# Side-chain changes in a nanobody against a Sphingomonas PilZ domain protein

The site on this PilZ domain-containing protein from Sphingomonas posed a mixed chemical problem. Its strands exposed aromatic and aliphatic side chains beside charged ones, so a binder had to cover nonpolar surface while leaving polar groups paired or in water. All structures and binding outcomes reported here were computed, and none was measured.

Target sequence: MNPIDHETNDARFGRFAQTDRRANPRTPTALTATIRASGEVRRIKGEVADVSVEGCKVFTWGLHEGDEVWVAIAHLSPMPATVVWSREGVVGLRFKNPLHQSTVTHLGFL

Starting nanobody: QLQLVESGGGLVQPGGSLRLSCAASGFIFSGYFMAWVRQPHGKGLEYIATIGRSSGVTWYSDSVKGRFTISRDNAKNTLYLQMNSLKPEDTAMYYCARLELRGRRLEILYKGQGTQVTVSS

Backbone model:
Amino acid sequence: MNPIDHETNDARFGRFAQTDRRANPRTPTALTATIRASGEVRRIKGEVADVSVEGCKVFTWGLHEGDEVWVAIAHLSPMPATVVWSREGVVGLRFKNPLHQSTVTHLGFL
Amino acid sequence: QLQLVESGGGLVQPGGSLRLSCAASGFIFSGYFMAWVRQPHGKGLEYIATIGRSSGVTWYSDSVKGRFTISRDNAKNTLYLQMNSLKPEDTAMYYCARLELRGRRLEILYKGQGTQVTVSS
């Protein structure tokens, strides 16, 4: 658990981080994820905190390093991934097959 | 400009309940993971609950799991903490915090001034 300290980049800089030409003043949309461990029927809900062609970081509970999973981000079909690290409430997934960059870019607009 | 303003603290007997609120302004509230953290007098800060940008994914420390519920209303830019079955050990200053994922950790980017909760018989 992080110690709680004030950060240097607090809110006084936030308003200059307006989104680029693809964004608009609308509220950012949370990216959902549904995760199923291989061989299990139970699905775990999560929220994507970060995504790249090679993997994603997901805010979720109940997964452990080394788990083989199927992860469905937003409307995408489930894809195989490995849990490469796990912290309290956050996991790192590595996709078995990297996403195309255009897919990652599309997810950033949802 | 950017503000997180906590309220709802107070003095309560053991076994009692309180509901904390955090009014957020000056940023797009729905775009951020949020947390409640607490600091008992003379001790360090403790993360007690976190919530994703929607209400669907939450985490609780073992010290509060089953007793506390974090929630948010993005239309009202408000974060909540329902605290039930309060114990003297829950006595602390409670802070609403805006989080950002830095590397592999959820870090506090900003927190409010806090609201005091005192549980005493």

Residues were numbered sequentially along each chain, without an antibody scheme. Each trial changed the reference, meaning the best design so far, and was compared with it. Changes were carried forward only where stated.

Trial 1. Phenylalanine 33 to valine in CDR1, with glycine 103 to aspartate in CDR3, came out about level in the prediction. Phe33 had covered target Glu47, Ala49 and Phe59, whereas valine reached only Phe59, and Asp103 lost the glycine's backbone hydrogen bond to target Lys57. New contacts in a shifted pose, including binder Thr50 against target Trp61, may have compensated.

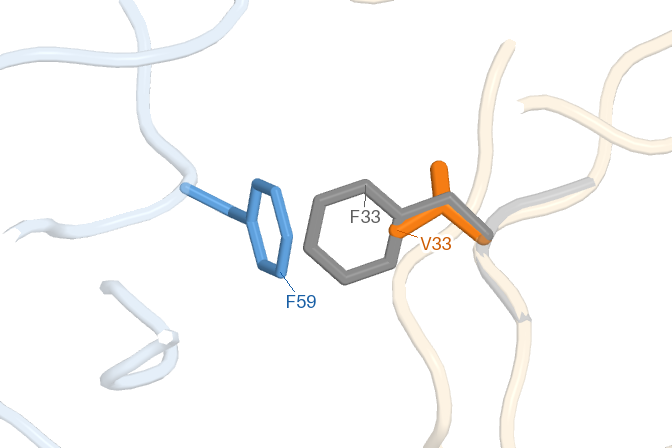
Phenylalanine 33 to valine near target Phe59, with the old binder laid onto the new pose, the old side chain gray, the new one orange and the target blue. Each close-up shows one of several predicted models, with close polar atoms joined by dashes; some don't hold up in repeat predictions, and the text doesn't count them.

Trial 2. Changing leucine 101 to glutamine in CDR3 put the design behind. Leucine had rested against target Lys57, and the variant could not be placed reliably. A polar amide was probably a poorer partner for the lysine's hydrocarbon stem.

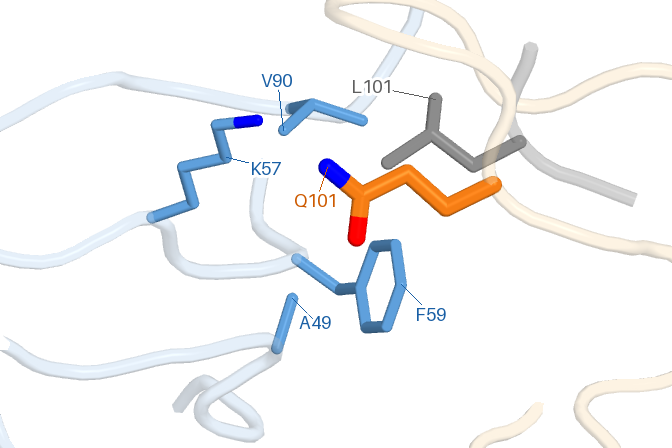
Leucine 101 to glutamine near target Ala49, Lys57, Phe59 and Val90.

Trial 3. Valine 57 to tryptophan in CDR2 came out behind in the prediction. Valine had fitted against target Gly46 and Phe59. No dependable pose emerged with tryptophan, whose indole may have been too bulky so close to the strands.

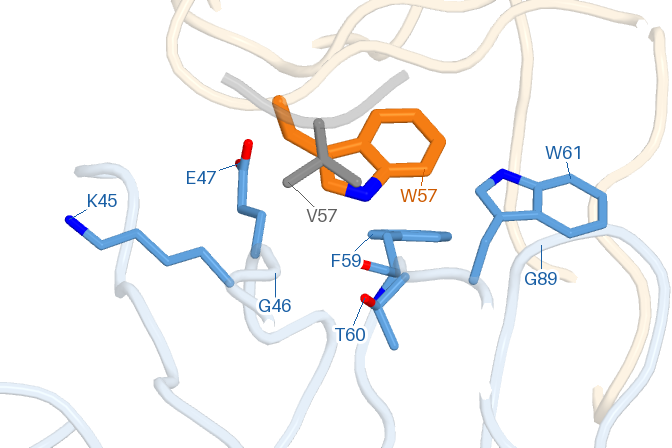
Valine 57 to tryptophan near target Gly46, Phe59 and Trp61.

Trial 4. With leucine 101 to glycine, the design fell far behind. The side chain that had met target Lys57 was gone, and the pose became uncertain. Lost nonpolar contact and a more flexible loop were plausible causes.

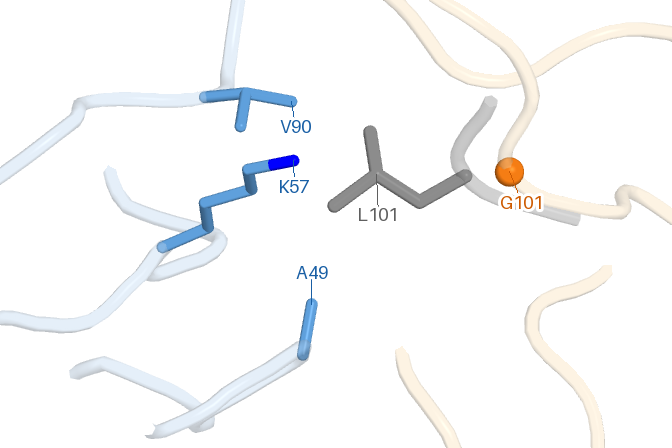
Leucine 101 to glycine, overlaid on the earlier pose near target Ala49, Lys57 and Val90.

Trial 5. Threonine 50 to proline, glycine 52 to asparagine and isoleucine 108 to methionine together came out far behind. Thr50 had lain against target Phe59, while Gly52 had grazed target Glu47 and Phe59, and Ile108 target Glu7. The variant had no reliable placement. Proline may have distorted the strand entering CDR2, although its effect was not isolated.

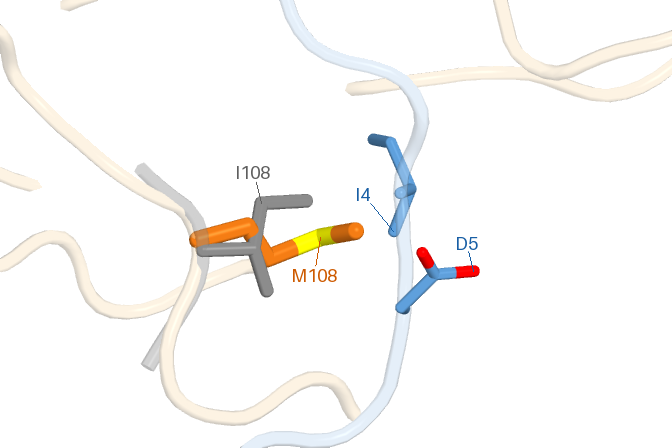
Isoleucine 108 to methionine, overlaid on the earlier pose near target Ile4 and Asp5.

Trial 6. Isoleucine 28 to threonine and threonine 58 to serine came out ahead in the prediction, and both entered the reference. In a shifted pose, CDR1 residue 28 lost its contact with target Thr27, while Ser58 brushed target Trp61 as well as Phe59. These contacts did not explain the gain.

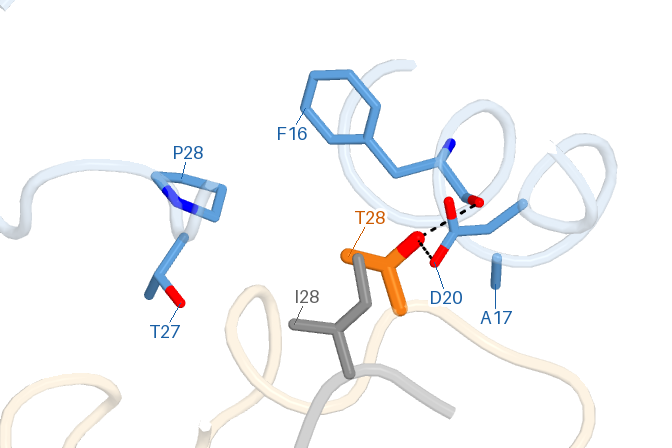
Isoleucine 28 to threonine near target Asp20, Thr27 and Pro28.

Trial 7. Leucine 106 to phenylalanine in CDR3 moved the design ahead and was kept. Both side chains lay against target Phe59 and Val90, although the pose shifted. The broader aromatic ring probably covered this nonpolar patch more fully.

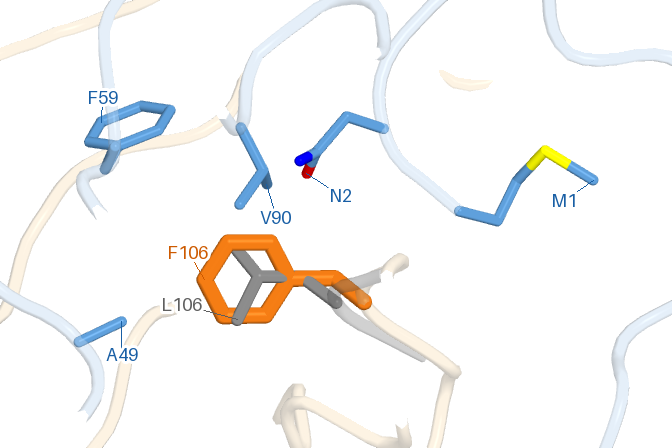
Leucine 106 to phenylalanine, overlaid in the new pose near target Ala49, Phe59 and Val90.

Trial 8. Glycine 56 to aspartate in CDR2 left the prediction essentially unchanged. A backbone hydrogen bond to target Lys45 gave way to light contact with target Thr32 and Lys45. Either that bond mattered little, or a carboxylate near the lysine offset its loss.

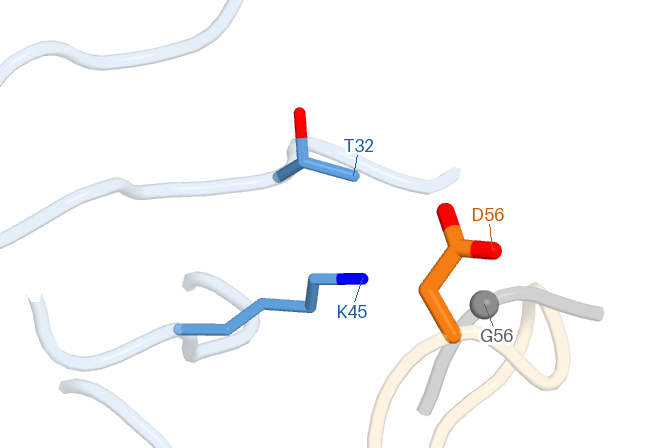
Glycine 56 to aspartate near target Thr32 and Lys45.

Trial 9. Arginine 105 to histidine in CDR3 finished about even with the reference. Arginine had lacked a steady partner, whereas histidine leaned against target Arg87. That added contact apparently contributed little.

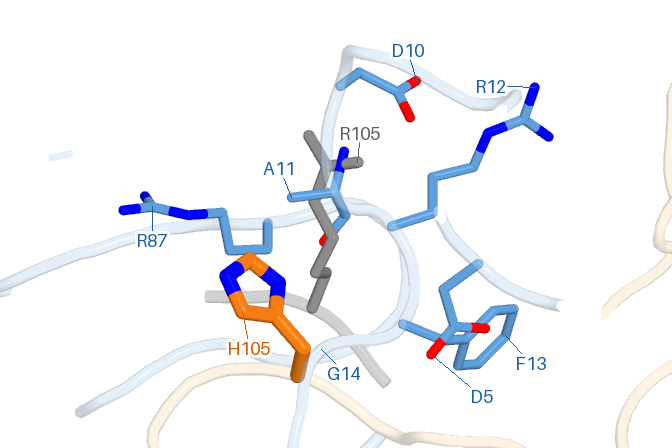
Arginine 105 to histidine near target Arg12, Phe13 and Arg87.

Trial 10. After threonine 28 to alanine, the design remained roughly level. Threonine had made no lasting contact, and alanine only skimmed target Asp20, suggesting that neither small side chain did much at the interface.

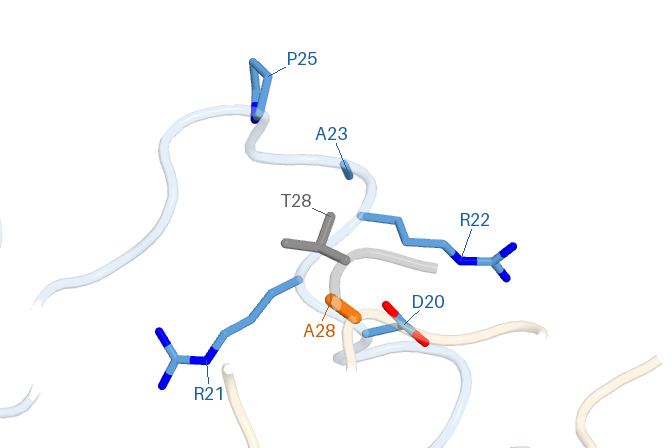
Threonine 28 to alanine near target Asp20, Arg22 and Pro25.

Trial 11. Arginine 53 to lysine, leucine 101 to tyrosine and arginine 105 to lysine came out far behind in the prediction. Arg53 had formed a salt bridge with target Glu47 and a hydrogen bond to the target's Val48 backbone. Leu101 had contacted target Lys57 and Val90, while Arg105 had no regular partner. The variant's pose was unresolved. Losing arginine's hydrogen-bond geometry at 53 or crowding position 101 could each have contributed.

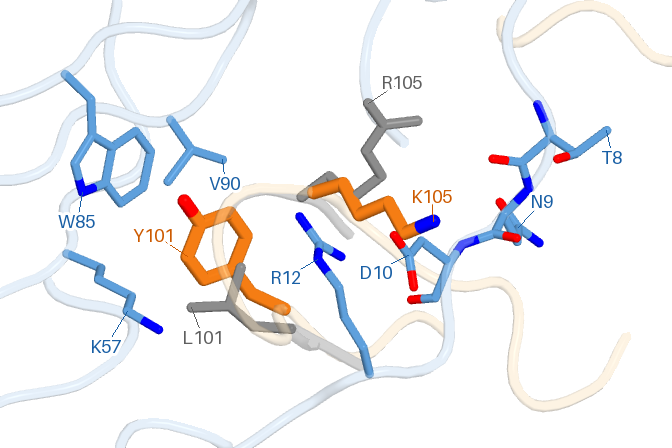
Leucine 101 to tyrosine and arginine 105 to lysine, overlaid on the earlier pose near target Lys57, Trp85 and Val90.

Trial 12. Combining leucine 101 to tryptophan, arginine 105 to serine and phenylalanine 106 to tyrosine left the design far behind. Leu101 and Phe106 had together covered target Lys57, Phe59 and Val90, with Arg105 unengaged. Extra bulk or a hydroxyl may have suited that patch poorly, but no trustworthy pose was available to check this.

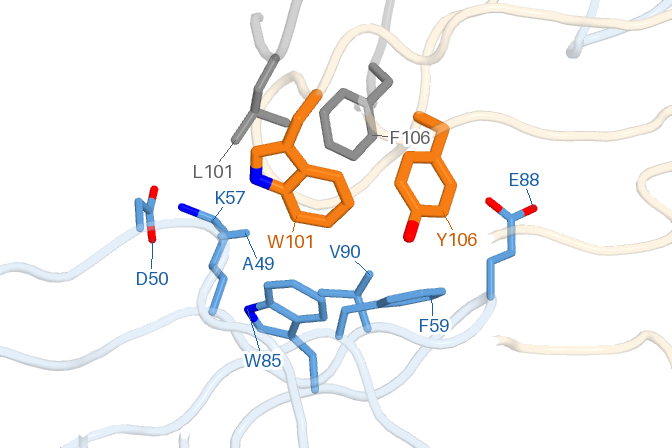
Leucine 101 to tryptophan and phenylalanine 106 to tyrosine near target Lys57, Phe59 and Val90.

Trial 13. Threonine 28 to tryptophan, serine 58 to alanine and leucine 99 to asparagine came out ahead, and all were carried forward. Where threonine had lacked a partner, Trp28 lay against target Arg22, Ala23 and Pro25, on a helix and adjoining loop. Ala58 kept only a light touch on target Trp61, and residue 99 made no steady contact before or after. As the pose shifted, binder Ser54 and Ser55 gained hydrogen bonds to target Ala30 and Glu47, respectively, while binder Gly56 lost its bond to target Lys45. The indole's broad surface offered a plausible explanation, but no variant isolated it.

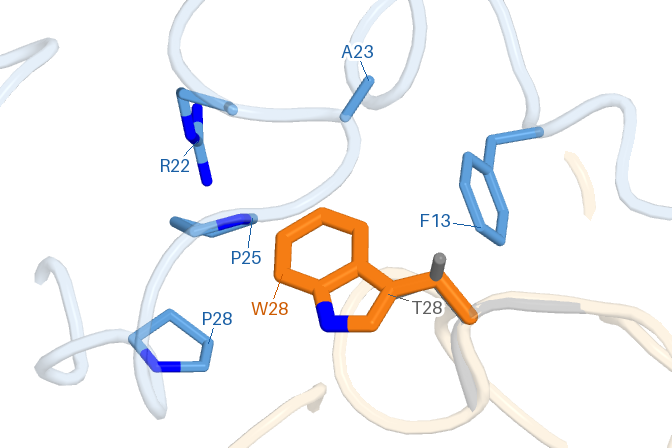
Threonine 28 to tryptophan, overlaid in the new pose near target Arg22, Ala23 and Pro25.

Trial 14. Phenylalanine 27 to isoleucine fell behind in the prediction. Neither residue held a target contact, but neighboring Trp28 lost its packing against target Arg22 and Pro25. Phe27 may therefore have supported the shape of CDR1.

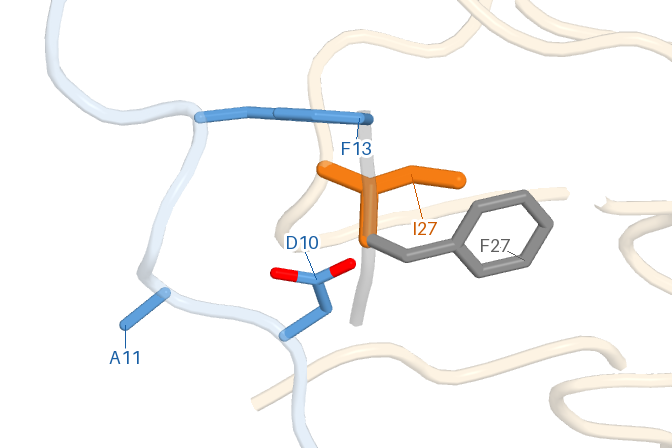
Phenylalanine 27 to isoleucine near target Asp10, Ala11 and Phe13.

Trial 15. Tyrosine 110 to tryptophan, at the end of CDR3, came out behind. Tyrosine had no consistent partner, and tryptophan merely grazed target Thr8, Arg12 and Phe13. Binder Phe106 lost contact with target Gly89, while binder Trp59 regained target Phe59. The cost may have come indirectly, through the altered pose.

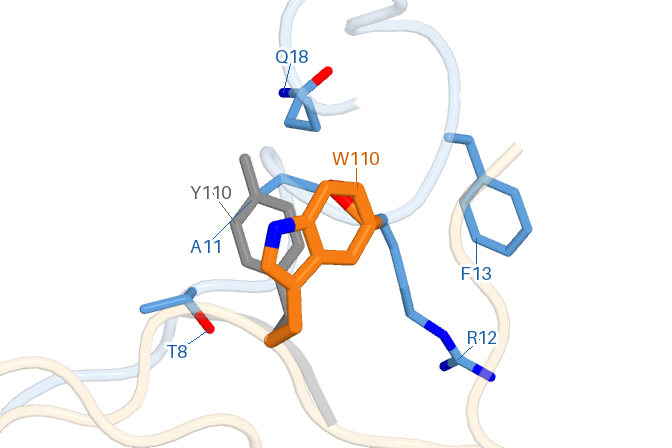
Tyrosine 110 to tryptophan, overlaid in the new pose near target Thr8, Arg12 and Phe13.

Trial 16. Pairing isoleucine 51 to phenylalanine with tyrosine 110 to glycine put the design behind. Residue 51 still only brushed target Phe59, and residue 110 remained unengaged. However, binder Trp28 lost target Pro25 and binder Ser30 lost target Pro28, suggesting that the changes disturbed how the loops were presented.

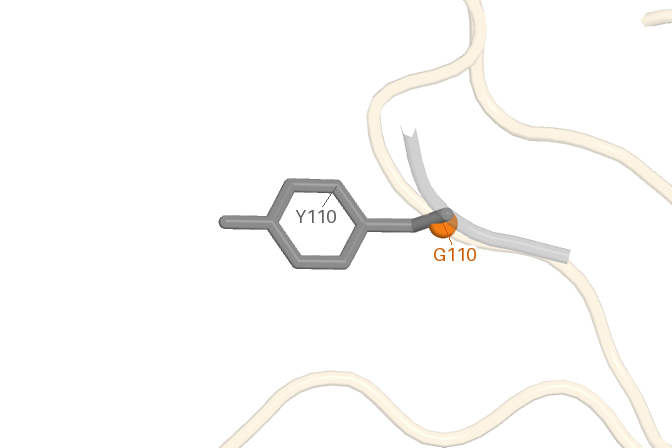
Tyrosine 110 to glycine, overlaid in the new pose with no target residue close enough to draw.

Trial 17. Valine 57 to tyrosine, arginine 105 to leucine and phenylalanine 106 to threonine came out far behind in the prediction. Tyr57 kept target Gly46 and Phe59 but exchanged Trp61 for Glu47. Leu105 removed a positive charge near target Arg87 and met target Glu88 and Val90. Thr106 only grazed Glu88, giving up the phenylalanine's hold on target Phe59, Gly89 and Val90. That loss, along with reduced CDR1 packing, probably outweighed the new contacts.

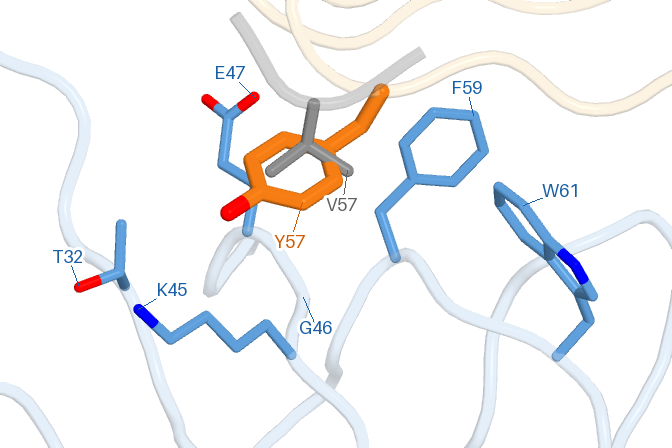
Valine 57 to tyrosine near target Gly46, Glu47, Phe59 and Trp61.

Trial 18. With phenylalanine 27 to tyrosine, phenylalanine 33 to arginine and valine 57 to tyrosine, the design finished far behind. Phe27 had lacked steady contact, but Phe33 and Val57 had both pressed against target Phe59. The variant could not be positioned with confidence. Charge at 33 or bulk at 57 may have disrupted that nonpolar cluster.

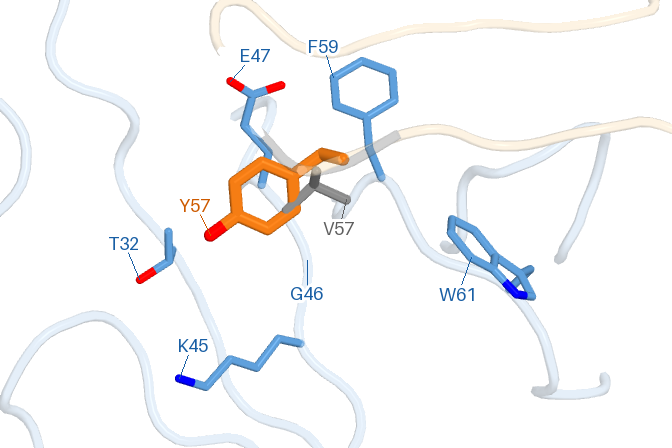
Valine 57 to tyrosine near target Lys45, Gly46, Glu47 and Phe59.

The best design overall came from trial 13 and stood far ahead of the start in the prediction, with a confidently modelled interface. It differed from the start by carrying Trp28, Ala58, Asn99 and Phe106.

Final nanobody: QLQLVESGGGLVQPGGSLRLSCAASGFWFSGYFMAWVRQPHGKGLEYIATIGRSSGVAWYSDSVKGRFTISRDNAKNTLYLQMNSLKPEDTAMYYCARNELRGRRFEILYKGQGTQVTVSS

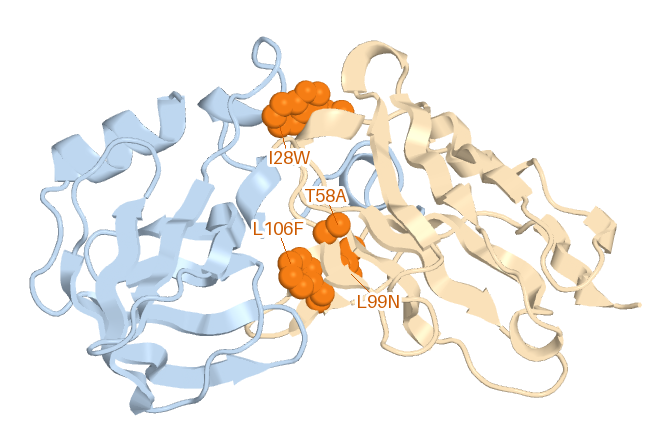
The final complex, with the target pale blue, the binder pale orange and side chains that differ from the start as orange spheres.

The predictions favored nonpolar cover around target Phe59 and Val90, supplied by binder Phe33, a compact Val57, Leu101 and Phe106. Phenylalanine at 106 was the only individually isolated gain. In the model, binder Arg53 and Ser55 met the polar needs of target Glu47, and the Gly103 backbone bonded to target Lys57. A large aromatic residue at binder position 28 appeared to extend the interface toward target Arg22 and Pro25.

The predictions disfavored glutamine or glycine at binder position 101, tryptophan at 57, and the tested replacements of Phe27 and Tyr110, although those residues lacked steady target contacts. Large rings at 101, hydroxyl-bearing residues at 106, arginine at 33 and proline at 50 also looked unfavorable, but were tested only alongside other changes. Positions 56 and 105 each tolerated a single substitution without predicted benefit.